The target was a DUF190 domain-containing protein from Gammaproteobacteria.

Target sequence: MKVETLSTLRIYIPSGTRVKASGFMKKLTAPPLSHYLLRQARAEGVPQAIIHNVSAGYLVGMKISYSHHEIKAGTHPECLELIGHVAELKKFIADYEEHLEGLRCIISMSEEHTIISEEVLP

Starting nanobody (VHH): EVQLVESGGGLVQPGGSLRLSCAASGFDFSKFYMSWVRQAPGKGLEWVATIFHDGDHKDYVDSVKGRFTISRDNAKKSLYLQMNSLRAEDTAVYYCAAIDFSGDKLDKPSAYRGQGTLVTVSS

Predicted complex (target, then binder):
Amino acid sequence: MKVETLSTLRIYIPSGTRVKASGFMKKLTAPPLSHYLLRQARAEGVPQAIIHNVSAGYLVGMKISYSHHEIKAGTHPECLELIGHVAELKKFIADYEEHLEGLRCIISMSEEHTIISEEVLP
Amino acid sequence: EVQLVESGGGLVQPGGSLRLSCAASGFDFSKFYMSWVRQAPGKGLEWVATIFHDGDHKDYVDSVKGRFTISRDNAKKSLYLQMNSLRAEDTAVYYCAAIDFSGDKLDKPSAYRGQGTLVTVSS
Repeated sequence: MKVETLSTLRIYIPSGTRVKASGFMKKLTAPPLSHYLLRQARAEGVPQAIIHNVSAGYLVGMKISYSHHEIKAGTHPECLELIGHVAELKKFIADYEEHLEGLRCIISMSEEHTIISEEVLP
Repeated sequence: EVQLVESGGGLVQPGGSLRLSCAASGFDFSKFYMSWVRQAPGKGLEWVATIFHDGDHKDYVDSVKGRFTISRDNAKKSLYLQMNSLRAEDTAVYYCAAIDFSGDKLDKPSAYRGQGTLVTVSS
């Protein structure tokens, strides 16, 4: 069995948040921030990134929002979770800080446990 | 030179269907978010739909959800919009747009728009 230290970065984003952009066309066509950051995490080589759908919750200063309503409020929480080494995650925060302004970003330390079969060892 | 060329517009009756195409050249198509925007007569531009780099995520304005489908083929450098159950209010010039949101450290953000294709929905 192999044990490694990995970190988890959780970014909490209101669902209505769009990528900040300059220029008319970019503002008009800006994608959802959470989806943009997911794609950037992939491009930066982050080993694992997931958007967690939230059934109910609220972000700082906002009202409770439920995903089962027919129309979700733009304030409905989303959580983008990246897993990787702490240096990579801190670099991601630094590289995208303009887009992360005002959002809660939490890094947690973790242990990864890998079960290794004798027949699969390289 | 960057080019985006829309095609497939035309006259169609309400309830009908059209498929728009956009051929891209002069840039790395696979690095760009692709969108359709439209402009109805006498109105400003309205965002219609966006599709991410690899085609997995799609987003639509509420008024077209369930009727329009955006898709892309990165090998052919092409963007598509399948429009079903067309309504008179869908009448507009439709533009293909390419937007690079790949960060601002070393590369300038880029956005391009085609010349448009006219869709007319009329009895």

All structures here were predicted, and every verdict on binding was computed from their interfaces rather than measured.

The first candidate combined F52→S in the binder's CDR2 with F101→L in CDR3, and it was a poorer predicted binder than the start. Binder F52 had rested against target P31, H35 and R39. Binder F101 had nestled among target V19, A21, K26, A30, P31 and Y36, with a backbone hydrogen bond to Y36. With both rings gone, the complex could not be modelled reliably. Lost nonpolar packing was a likely cause, though the pair did not show which mutation mattered.

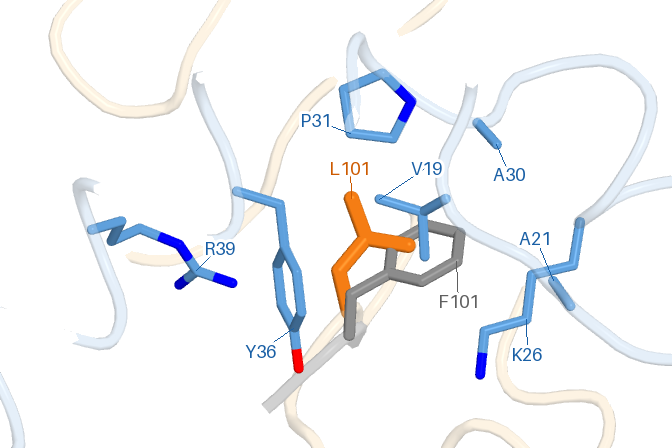
Binder F101→L near target V19, P31 and Y36, with the old side chain in gray, the new one in orange and target residues in blue. Dashes in these pictures mark polar contacts in a single prediction; the discussion ignores those that don't recur across predictions.

F52→Q, made alone on the starting design, was predicted to be harmful. Glutamine has a fair reach, but it offers a polar amide where phenylalanine had laid a flat ring against target P31, H35 and R39. No dependable pose emerged, so the value of that ring was an inference from the old contacts.

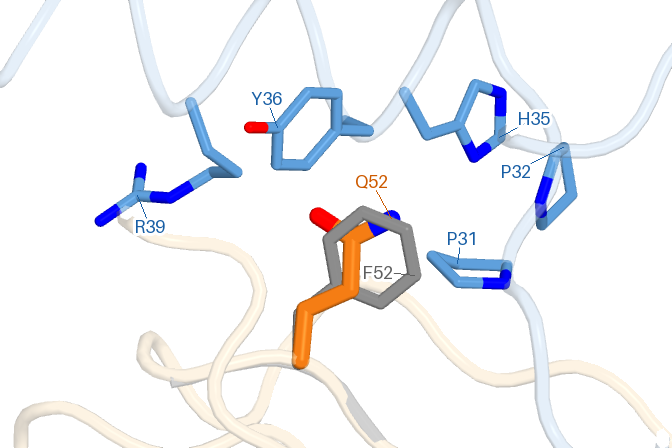
Binder F52→Q, overlaid on the earlier pose, beside target P31, H35 and R39.

F101→D also gave a poorer predicted binder, and its placement was uncertain. The mutation put a short, charged group at a position surrounded by target V19, A21, A30, P31 and Y36. Burying a carboxylate there would mean stripping away its water, and nearby target K26 apparently did not compensate.

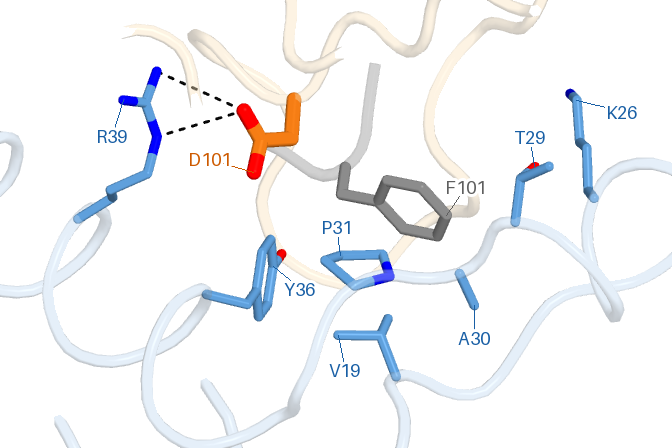
Binder F101→D among target V19, K26, P31 and Y36.

The next candidate paired S35→L in CDR1 with D100→F in CDR3, a combination predicted to be harmful. The small binder S35 had sat against target T29, while binder D100 had made a backbone hydrogen bond to target K26. Leucine may have crowded T29, or phenylalanine may have disturbed the loop, but the unreliable model could not separate these possibilities.

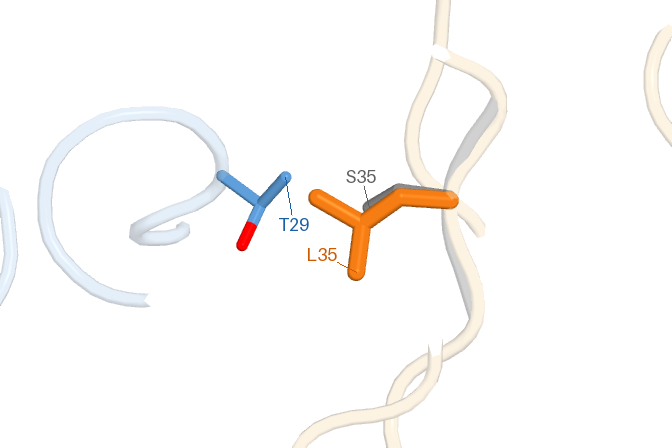
Binder S35→L next to target T29, superimposed on the earlier pose.

On its own, F101→L made a poorer predicted binder, so this mutation could do damage without F52→S. Leucine kept the position hydrophobic, yet the nanobody found no convincing orientation. Its smaller, branched side chain probably could not span the patch from target V19 and A21 to P31 and Y36 as the ring had.

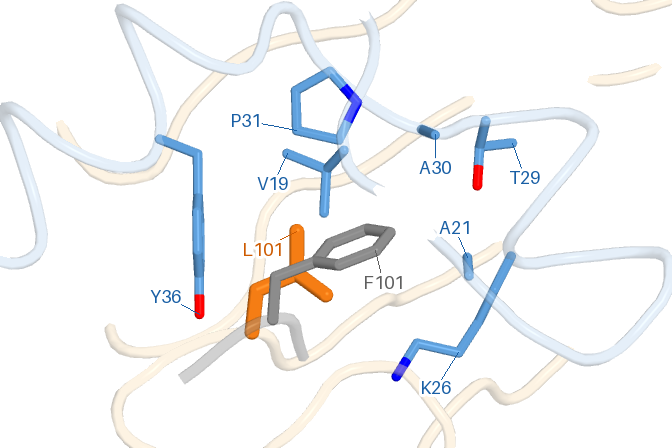
Binder F101→L with target V19, A21, P31 and Y36.

K105→P in CDR3 was predicted to be harmful. Binder K105 had only grazed target D95, so its contacts did not explain the result, and the new ones were uncertain. Proline restricts the backbone and removes an amide hydrogen, which may have been unsuitable at this point in the loop.

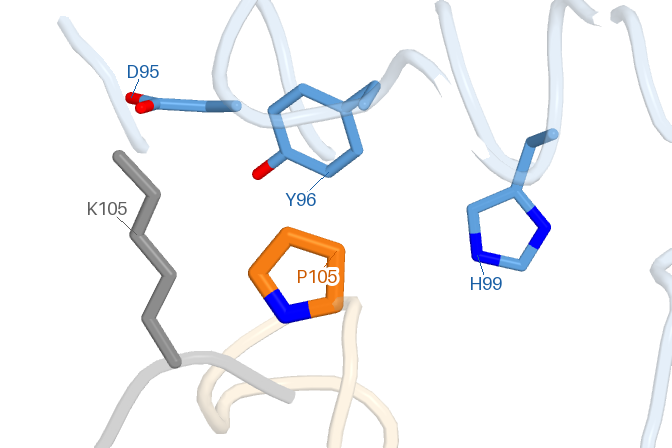
Binder K105→P, placed on the earlier pose, near target D95, Y96 and H99.

A poorer predicted binder also came from D59→G in CDR2. Binder D59 had formed a salt bridge with target R18, which glycine has no side chain to maintain. The variant could not be placed with confidence, but losing that charge pair was the simplest explanation, perhaps along with a looser backbone.

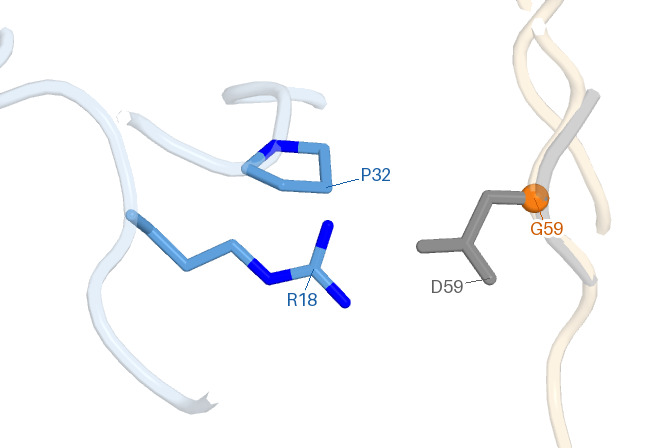
Binder D59→G with target R18 and P32, shown on the earlier pose.

F52→L was predicted to be harmful as well, and it yielded no trustworthy complex. Neither polar glutamine nor nonpolar leucine had substituted for binder F52. This suggested that target P31, H35 and R39 favored the shape of an aromatic ring, which commonly packs well against proline, histidine and arginine.

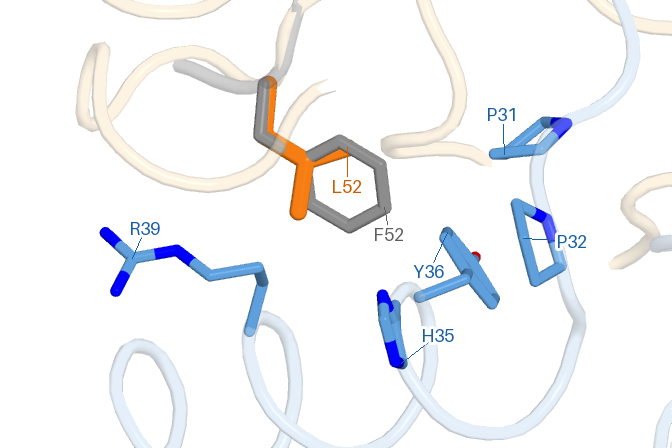
Binder F52→L, laid over the earlier pose, beside target P31, H35 and R39.

Combining Y33→L in CDR1 with F101→T produced a poorer predicted binder. Binder Y33 and F101 had both leaned on target P31 and Y36, so this candidate removed much of the aromatic cover from one patch. Its pose was unresolved. The other results at position 101 made threonine a suspect, but the effect of Y33→L was not isolated.

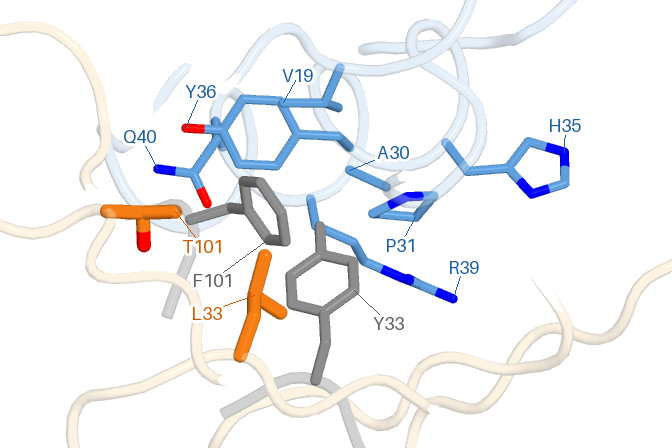
Binder Y33→L and F101→T around target P31, H35 and Y36.

D54→W in CDR2 and I99→K in CDR3 were together predicted to be harmful. Binder D54 had formed a salt bridge with target R39, and binder I99 had packed against target K26 and T29. One mutation removed a complementary charge, and the other could have brought a positive charge close to K26. Either might have accounted for the lack of a credible pose.

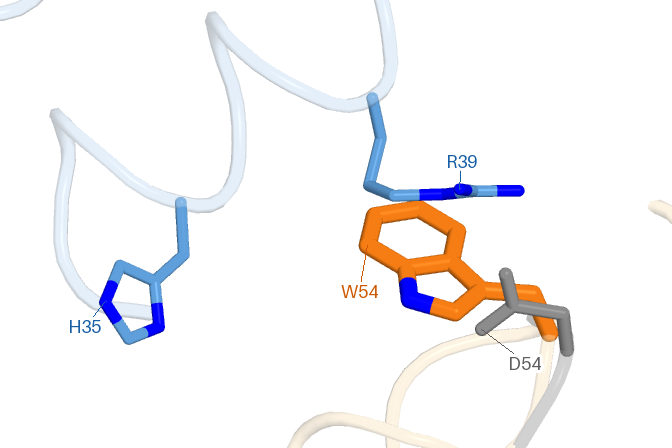
Binder D54→W near target H35 and R39, overlaid on the earlier pose.

With S110→I in CDR3, the nanobody was again a poorer predicted binder. Binder S110 had made only glancing contact with target K26, so there was little direct interaction to lose. The new geometry was too uncertain to reveal a cause.

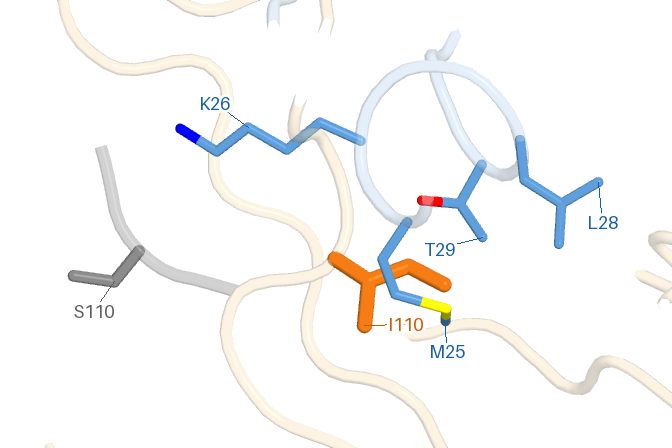
Binder S110→I, set on the earlier pose, with target M25, K26, L28 and T29.

F101→N was predicted to be harmful and gave no well-defined complex. Asparagine resembles aspartate without the charge, so charge alone was unlikely to explain the trouble at this position. Both lacked the broad nonpolar face that binder F101 had presented to target V19, P31 and Y36.

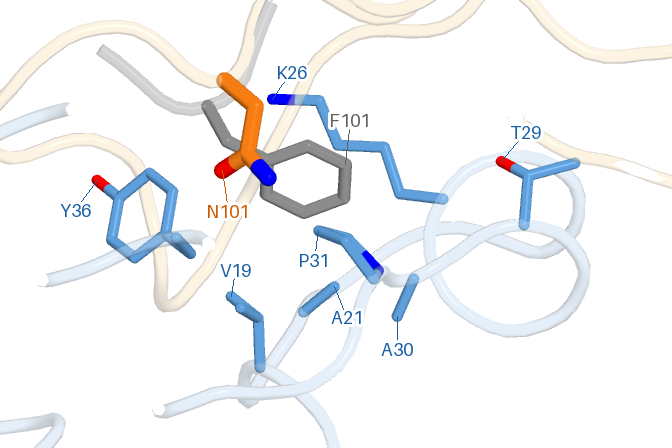
Binder F101→N among target V19, P31 and Y36, superimposed on the earlier pose.

The F101→V candidate was likewise a poorer predicted binder, with an uncertain orientation. Valine is hydrophobic but even shorter than leucine. Every replacement tried for binder F101 had been smaller and nonaromatic, consistent with a patch that needed a large ring to fill it.

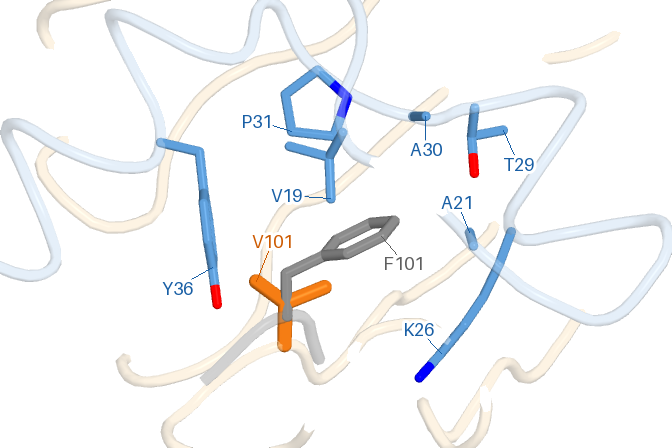
Binder F101→V, shown on the earlier pose, near target A21, A30, P31 and Y36.

S110→R was predicted to be harmful, and its contacts could not be assigned reliably. Repulsion from target K26 might have contributed, but neutral isoleucine had also fared worse. Limited room at binder position 110, or a role for serine in shaping the loop, would fit both results. The starting design remained the running best.

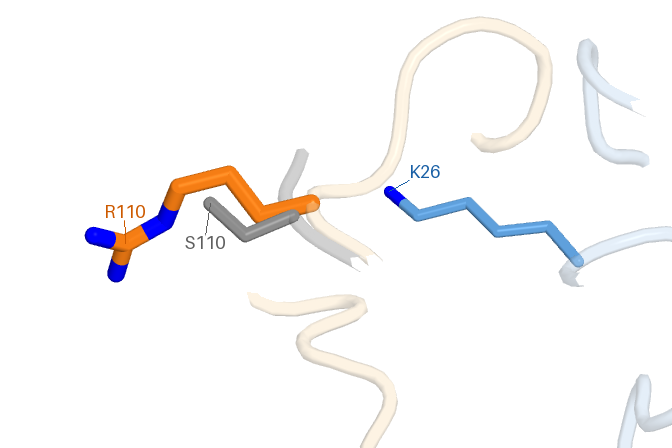
Binder S110→R beside target K26, placed on the earlier pose.

D104→P in CDR3 was predicted to be helpful, and this candidate became the running best. Binder D104 had sat close to target E98, pairing two negative charges. P104 instead packed against target Y96 and made a backbone hydrogen bond to target H99. Elsewhere, binder H53 gained a hydrogen bond to target R39, and binder L106 settled against H99. Target Y36 lost its packing with binder Y33 and its backbone hydrogen bond with binder F101. Relief of the repulsion and the new contacts plausibly outweighed those losses, and proline may also have steadied the loop.

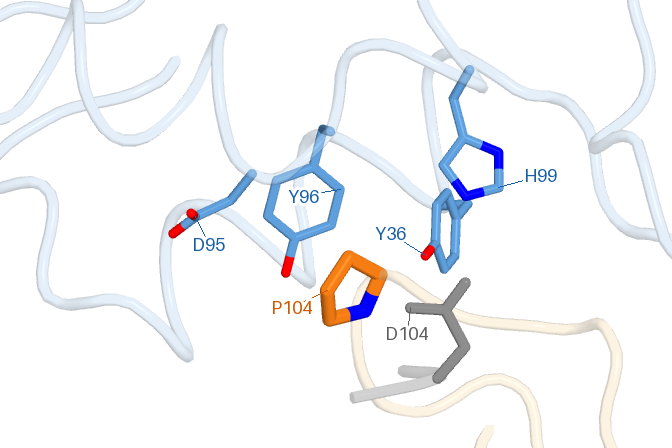
Binder D104→P near target D95, Y96 and H99, with the old binder laid onto the new pose.

Adding H53→P in CDR2 and L106→W in CDR3 to the P104 design gave a better predicted binder, and both were carried forward. Binder P53 still packed against target R39, although the histidine's hydrogen bond was gone. Binder W106 kept the leucine's contacts with target A21, Y36 and H99 and also reached V19 and K20. Binder F52 picked up target P32, binder F101 regained its backbone hydrogen bond to Y36, and binder H57 lost its hydrogen bond to target H35. Wider coverage by the indole ring was an attractive explanation, but proline could have helped shape CDR2, and neither mutation was tested alone.

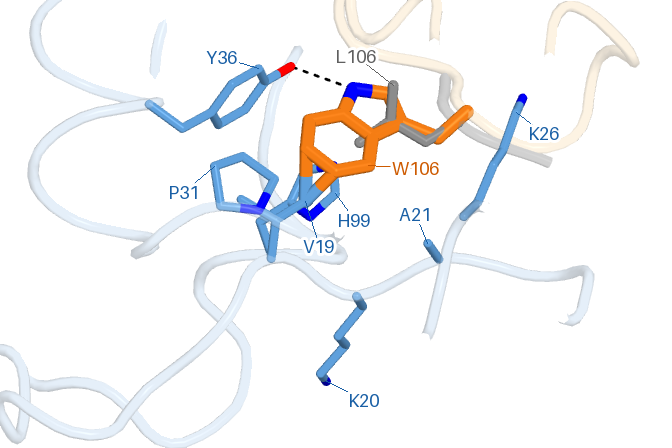
Binder L106→W with target V19, K20, A21, Y36 and H99.

A111→D in CDR3, made on that running best, was predicted to be helpful and was kept. Alanine had only brushed target M25 and K26, whereas binder D111 packed against M25 and formed a salt bridge with K26. That lysine also gained packing from binder W106 and a hydrogen bond from binder S110. A salt bridge between binder D56 and target R39 was lost, as was the backbone hydrogen bond between binder F101 and target Y36. The gain probably came from engaging K26 more fully, since lysine offers both a nonpolar stem and a charged tip.

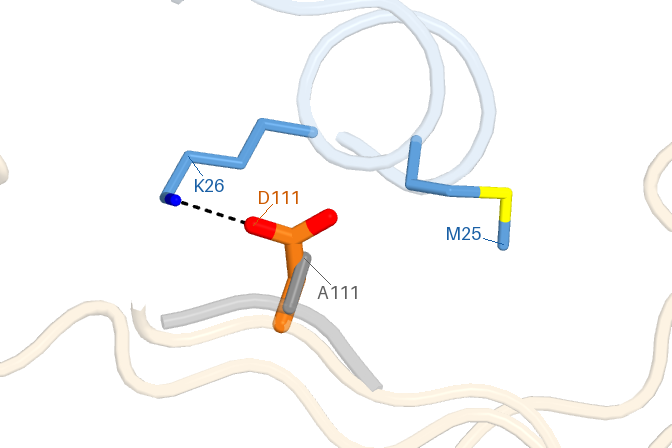
Binder A111→D beside target M25 and K26.

The overall best design carried H53→P, D104→P, L106→W and A111→D. It was a far better predicted binder than the start, and its interface was modelled with confidence.

Final sequence: EVQLVESGGGLVQPGGSLRLSCAASGFDFSKFYMSWVRQAPGKGLEWVATIFPDGDHKDYVDSVKGRFTISRDNAKKSLYLQMNSLRAEDTAVYYCAAIDFSGPKWDKPSDYRGQGTLVTVSS

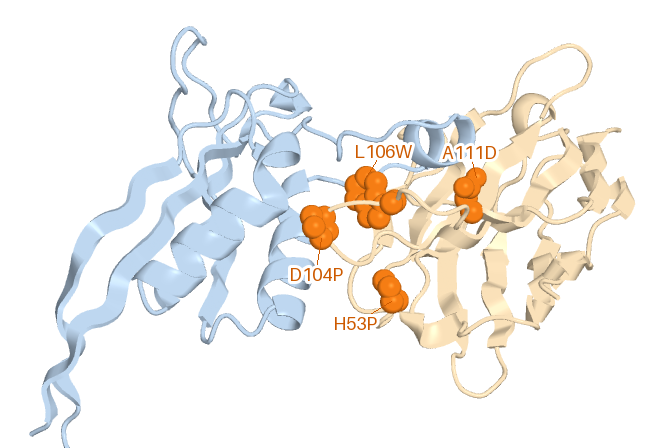
The whole final complex, with the target in pale blue, the binder in pale orange and the side chains that differ from the start as orange spheres.

For this target, the predictions favored large aromatic side chains at the center of the interface: binder F52 against target P31, P32 and H35, and binder F101 against target K26, P31 and Y36. Binder W106 extended that cover toward target V19, A21 and H99, though its predicted benefit was seen only together with P53. The binder's framework residues V37, L45 and W47, which were never varied, supplied a nonpolar surface for target F24, M25, L28 and T29.

Around that center, the predictions favored acidic binder residues facing basic target ones, with D59 at R18, D111 at K26 and, on less direct evidence, D54 at R39. Near the target's acidic E98, they preferred proline to aspartate at binder position 104. They argued against smaller, nonaromatic residues at binder positions 52 and 101, glycine at 59, proline at 105 and bulky replacements for S110.